# A nanobody against a Streptomyces HNH nuclease domain-containing protein

Target sequence, possibly one domain of the full protein: MARKVKELEGDQCQICGTALRYLNRPYSEAAHIRGLGRPHHGPDELQNLLCLCANCHVLFDGLEIYVAPDGLVRGTRGSREPRPLRRDPRHPMDEAHLGYHRNLCNLNARKPAAD

Starting nanobody: EVQLQESGGGLVQAGGSLRLSCAASGRTSSINSIGWFRQAPGKEREFVAEIDLKRGSTYYADSVKGRFTISRDNAKNTVYLQMNSLKPEDTAVYYCAAMLGGPIDYSYWGQGTQVTVSS

The site consists mostly of two target loops, one around Q12 to A19 and an arginine-rich one around R80 to R86, along with helix residues C56 and L59 and strand residues I65 and L72. All three of the nanobody's CDR loops make contact, as does its framework. Numbering runs sequentially along each chain and follows no antibody scheme.

Every structure and outcome here comes from computer prediction, not from an experiment. Each mutant is compared with its parent, the best design up to that point.

## Along the two target loops

In the binder's CDR2, E50 forms salt bridges with target R83 and R86 and rests against P84. Is predicted binding better after E50→L, or not?

Better, yes, and this mutant becomes the parent. Leucine gives up both bridges but stays against target P84. Elsewhere, binder N32 and Y106 gain hydrogen bonds to the target backbone, while D105 loses its bridge to target R80. A nonpolar side chain may suit the proline ring better than a carboxylate, which is costly to strip of water.

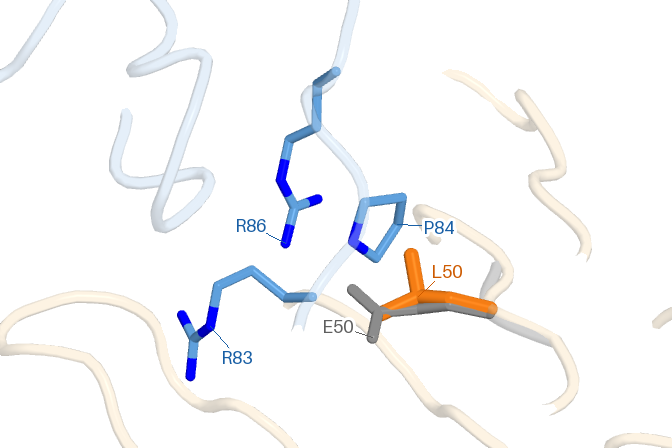
E50→L beside target R83, P84 and R86, with the old side chain gray, the new one orange and target residues blue. Dashes in these pictures mark polar contacts in a single prediction; the text counts only contacts that most of the models share.

Binder N32, in CDR1, hydrogen-bonds to the backbone of target C16 and G17 and lies against G17. Would N32→S improve, impair or maintain binding?

It likely impairs it, by prediction. Serine makes no lasting contact with the target, probably because it is too short to reach the backbone as the asparagine amide does.

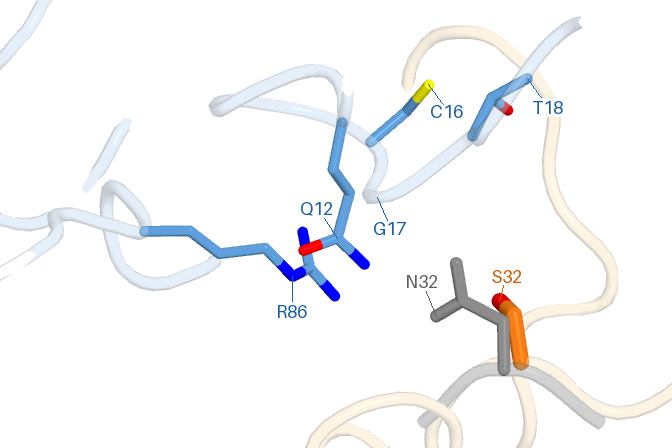
N32→S with target Q12, C16, G17, T18 and R86.

Binder D105, in CDR3, only grazes target R80, E81 and R83 in this parent. If it acquires D105→Q, which way does binding move?

Sharply downward, the prediction says. Glutamine just brushes target R83, and binder R55 loses its hydrogen bond to target Q12. These contacts hardly explain so large a drop, but a negative charge near the arginines may help even without a steady salt bridge.

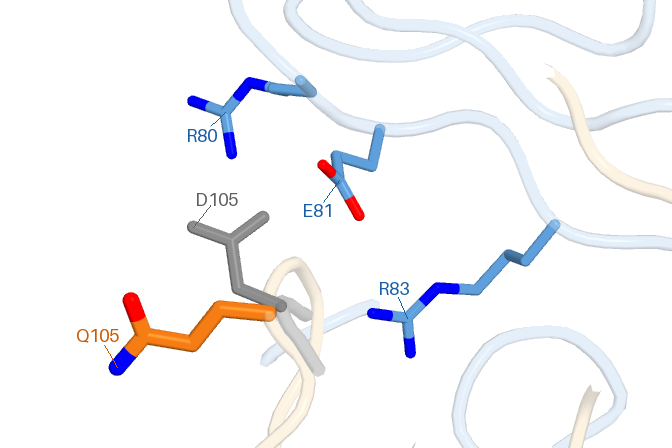
D105→Q with target R80, E81 and R83.

## CDR2 and its surroundings

Binder Y59 lies against target P84 and R86. Is binding expected to be better after Y59→R, or not?

It is predicted to be far worse, and the mutant cannot be placed on the target with confidence. A plausible reason is that the swap trades a flat packing surface for a positive charge beside an arginine-rich loop.

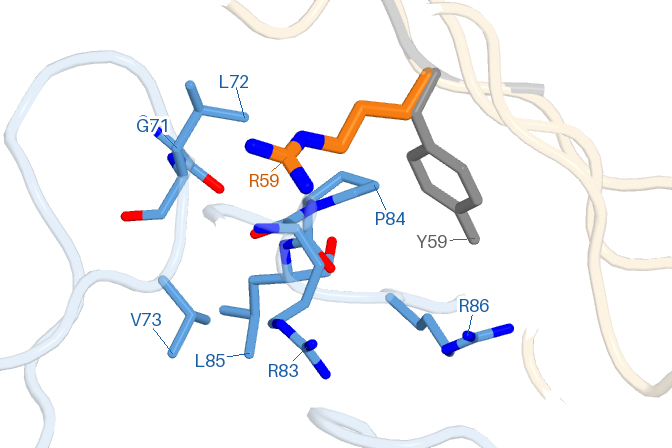
Y59→R, laid onto the parent's pose, with target G71, L72, V73 and R83 to R86.

Binder L50 touches target P84, Y59 touches P84 and R86, and R55 hydrogen-bonds to target Q12 and the E9 backbone. Do L50→V, R55→Q and Y59→A together improve, impair or maintain binding?

They are predicted to impair it severely, leaving no reliable arrangement of the complex. All three side chains shrink, which could uncover target P84 and shorten the reach toward E9. The blame cannot be divided among them.

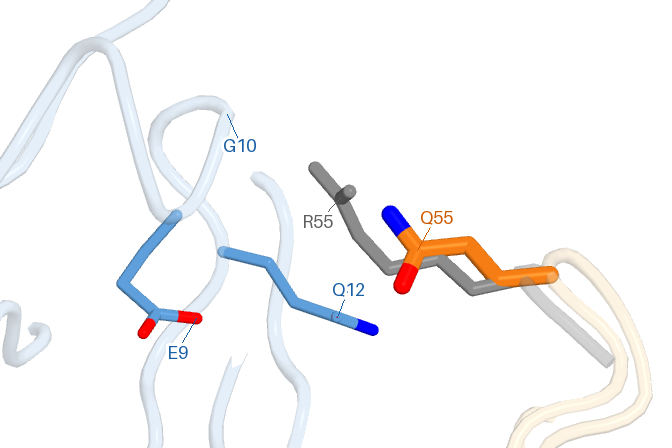
R55→Q, laid onto the parent's pose, with target E9, G10 and Q12.

Binder K54 makes only glancing contact with target Q12 and A19. Where would K54→R take binding?

Upward, in the prediction, and the swap is carried forward. Arginine settles against target A19, neighboring binder R55 gains packing and a salt bridge with target E9, and binder Y106 regains contact with target R83. Since the charge is unchanged, the benefit may come from the broad, flat guanidinium group.

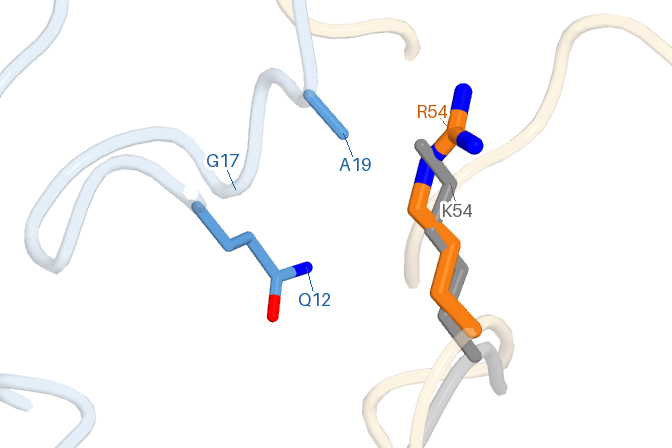
K54→R with target Q12, G17 and A19.

Binder N32 bonds to the target C16 backbone and touches G17, L50 rests on target P84, and R54 rests on A19. Is predicted binding better after N32→L, L50→E and R54→N, or not?

No, it is worse. Glutamate restores the salt bridges to target R83 and R86, but L32 only skims the target, N54 has no steady contact, and binder R55 loses its bridge to target E9. The recovered bridges apparently do not make up for the losses, though no swap is isolated here.

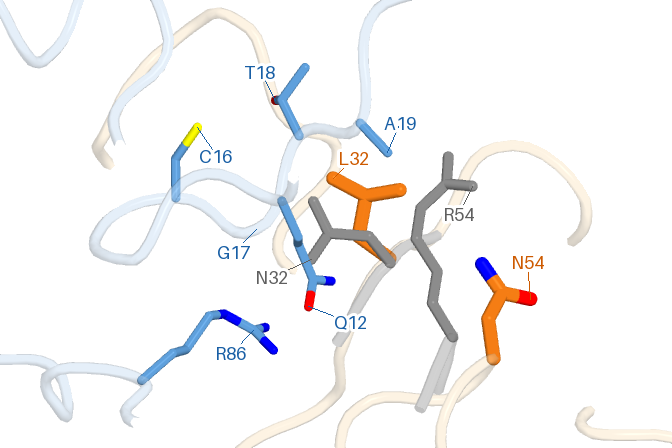
N32→L and R54→N with target Q12, C16 to A19, and R86.

Binder R54 touches target A19. Y59 lies on target P84 and R86 and now also bonds to the R87 backbone, while G101 in CDR3 grazes target C16 and T18. Would R54→L, Y59→N and G101→D improve, impair or maintain binding?

The prediction is a heavy impairment, with no trustworthy placement of the binder. Losing the tyrosine is a reasonable suspect, given the earlier result at position 59, but either of the other swaps could contribute.

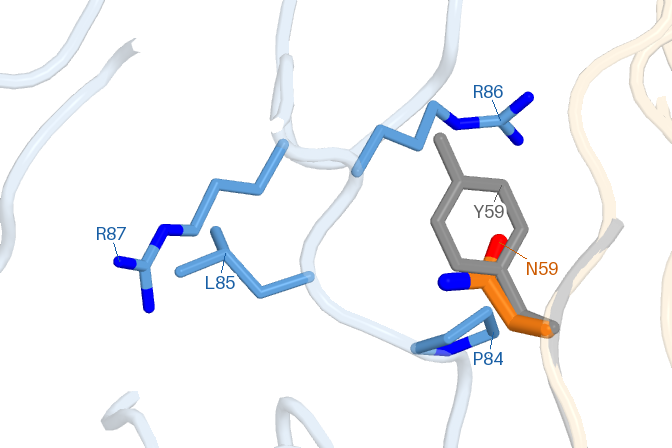
Y59→N, laid onto the parent's pose, with target P84, L85, R86 and R87.

Binder D52 hydrogen-bonds to target Q12 and forms a salt bridge with R86. R54 rests on target A19, and P103 in CDR3 brushes C16. If the parent acquires D52→N, R54→A and P103→T, which way does binding go?

Steeply downward, as modelled. N52 keeps neither bond, A54 has no steady contact, and T103 still only brushes target C16. Binder N32 and R55 also lose backbone hydrogen bonds to the target. Removing the charge that pairs with target R86 may matter, but the three effects cannot be separated.

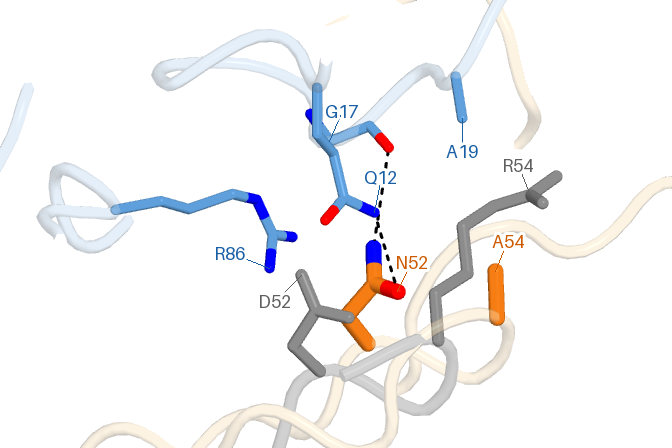
D52→N and R54→A with target Q12, G17, A19 and R86.

## Facing target C16 and the arginines

Binder N32 bonds to the target C16 backbone and sits against G17. Is computed binding better after N32→Y, or not?

No, it is much worse. Tyrosine lies against target G17 and T18 but drops the hydrogen bond. Binder I104 loses contact with target C56, and binder Y106 loses its bond to the target P82 backbone. The bulky ring may unsettle CDR3 while failing to replace the amide.

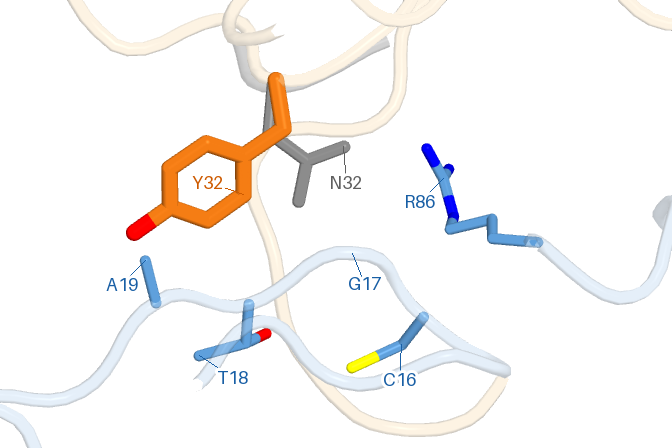
N32→Y with target C16, G17, T18, A19 and R86.

In the current parent, binder D105 forms salt bridges with target R80 and R83. Does D105→S improve, impair or maintain binding?

It is expected to impair it greatly. Serine holds no steady contact. Binder P103 picks up target N55 and L59, while binder I104 loses target C56 and L59. Two neutral replacements have now fared badly, suggesting that the charge helps hold CDR3 in place.

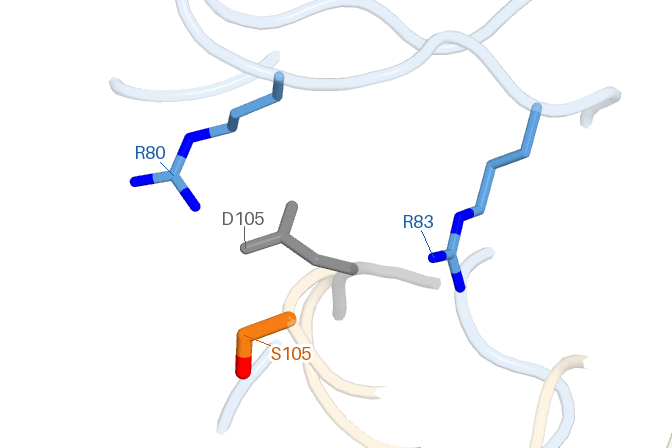
D105→S with target R80 and R83.

Binder Y59 covers target P84 and R86 and bonds to the R87 backbone. Which way would Y59→I move binding?

Far downward, by prediction. Isoleucine still touches target P84 and R86 but cannot make the hydrogen bond, and binder R54 and R55 lose their packing against target A19 and E9. Nonpolar contact alone seems insufficient, so the ring's shape, its hydroxyl or both probably matter.

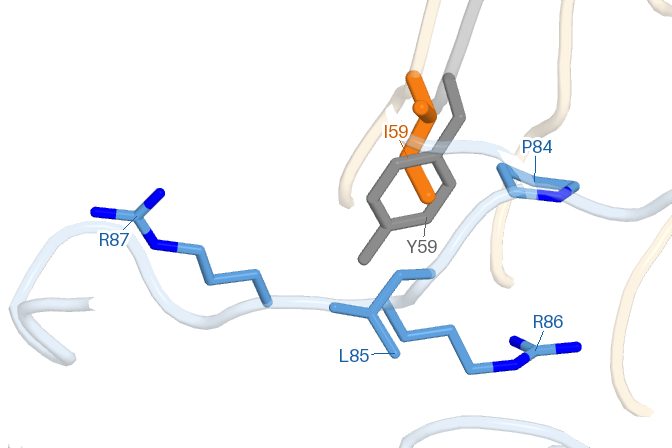
Y59→I with target P84, L85, R86 and R87.

Binder N32 meets the target at the C16 backbone and G17. Is predicted binding better after N32→L on its own, or not?

It is far worse, and no dependable complex emerges. Leucine is close to asparagine in size but has no hydrogen-bonding group, which points to a need for the amide. The earlier triple mutant containing this swap fell less, so effects do not simply add up.

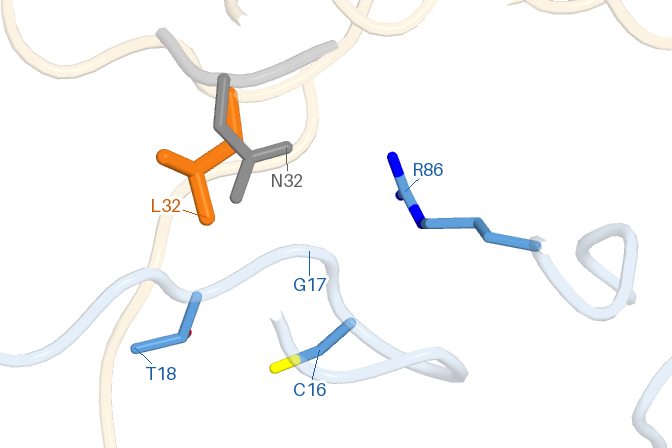
N32→L, laid onto the parent's pose, with target C16, G17, T18 and R86.

## CDR3 and its neighbors

Binder L100 and S107 have no steady target contact, and G101 grazes target C16 and T18. Would L100→G, G101→D and S107→A improve, impair or maintain binding?

They likely improve predicted binding, and all three pass into the new parent. D101 lies against target T18 and hydrogen-bonds to the A19 backbone, G100 brushes C16 and T18, and A107 still makes no lasting contact. Binder N32 gains a bond to target R86, and binder R54 gains one to the target G17 backbone, although binder R55 comes near the like charge of target R90.

Glycine may let the loop bend so that aspartate can reach, but no swap can be credited alone. G101→D also appeared in a mutant that fared badly, which shows how little a combination says about one member.

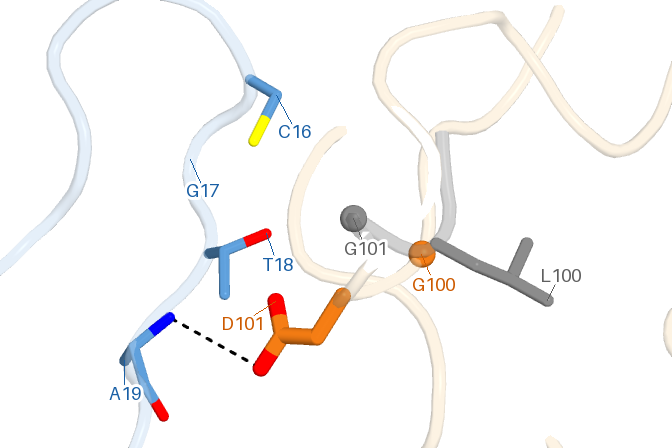
G101→D and L100→G with target C16, G17, T18 and A19.

Binder N32 now bonds to target R86 and the C16 and G17 backbone, and G100 grazes target C16 and T18. Binder I104 nestles among target I15, C16, C56, L59 and I65, with its backbone bonded to R83. Where would N32→G, G100→A and I104→L take binding?

A long way down, in the prediction. The binder shifts on the target, G32 and L104 have no steady contacts, and A100 only skims target R83. Binder S33 and D52 lose their bonds to target R86 and Q12, respectively. Leucine's different branching may fit the hydrophobic patch poorly, but losing N32 or stiffening position 100 could also be responsible.

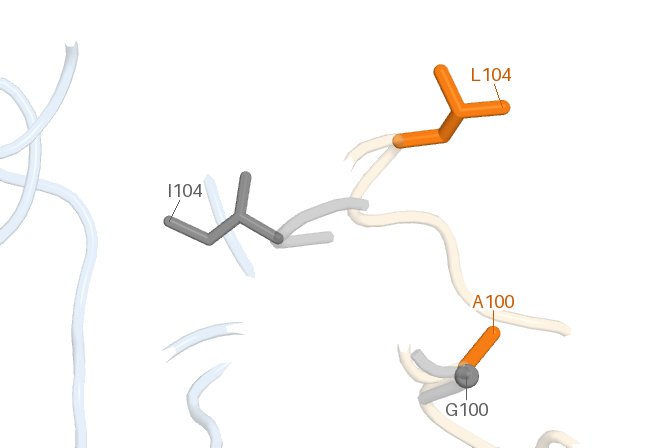
I104→L and G100→A, with the parent laid onto the mutant's pose and no target residue near enough to draw.

Binder S33, in CDR1, hydrogen-bonds to target R86. Is binding expected to be better after S33→Q, or not?

No, it is predicted to be much worse. Glutamine keeps that bond and adds one to the target C16 backbone, but binder N32 loses its bonds to target C16 and R86 and its packing on G17. The longer side chain seems to gain its contact by displacing its neighbor.

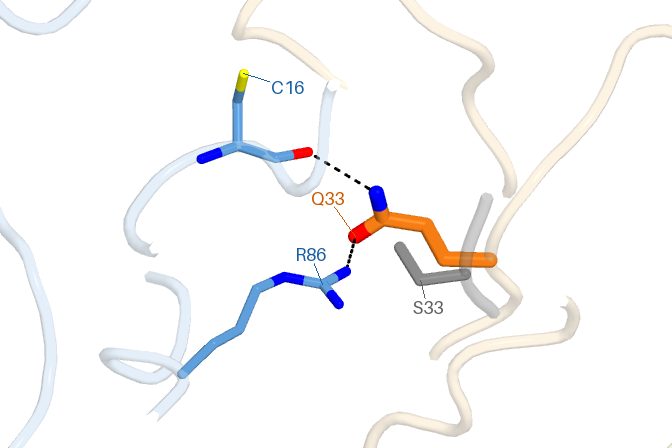
S33→Q with target C16 and R86.

Binder L50 rests against target P84. Does L50→R improve, impair or maintain binding?

It impairs predicted binding severely, and the binder's position becomes uncertain. Arginine would bring a long, positive side chain between target R83 and R86, so repulsion and crowding are likely causes.

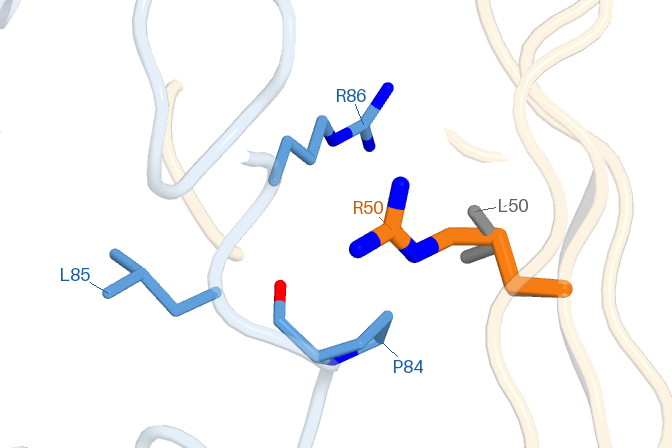
L50→R, laid onto the parent's pose, with target P84, L85 and R86.

## What the target wants

The best design carries E50→L, K54→R, L100→G, G101→D and S107→A. It is predicted to bind far better than the starting nanobody, and its interface is modelled with confidence.

Its sequence is: EVQLQESGGGLVQAGGSLRLSCAASGRTSSINSIGWFRQAPGKEREFVALIDLRRGSTYYADSVKGRFTISRDNAKNTVYLQMNSLKPEDTAVYYCAAMGDGPIDYAYWGQGTQVTVSS

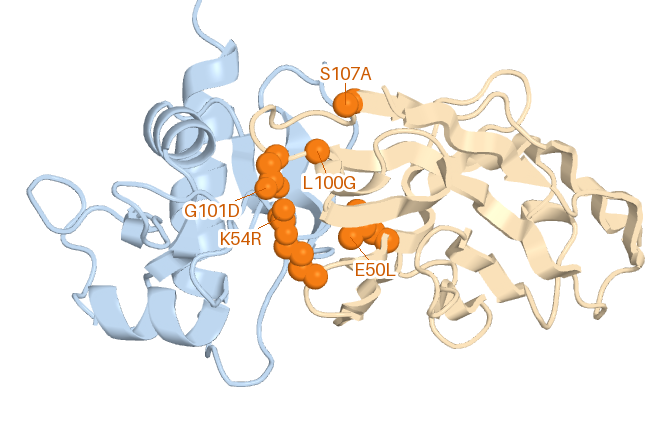
The final complex, with the target pale blue, the binder pale orange and side chains that differ from the start as orange spheres.

Along the target's arginine-rich loop, the predictions favor nonpolar cover for P84, from binder L50 and the ring of Y59, and a negative charge at binder 105 facing target R80 and R83. Binder D52 pairs with target R86, and binder I104 fills the hydrophobic patch around target I15, L59 and I65. Both look worth keeping, though each was changed only in combination. Binder framework residues F37, R45, F47 and W109 add untested contacts around target L72, E81, P82 and P84.

Along the other loop, the predictions favor side chains that meet the target backbone: asparagine at binder 32, a small serine beside it at 33, and arginine at 54. Binder R55, also changed only in combination, reaches target E9. Binder G100, D101 and A107 are supported as a set.

The predictions argue against arginine at binder 50 or 59, neutralizing D105, replacing N32 or Y59, and enlarging S33. They also caution against judging a swap by its own contacts, since the design improves when position 50 gives up its salt bridges and declines when position 33 gains a hydrogen bond.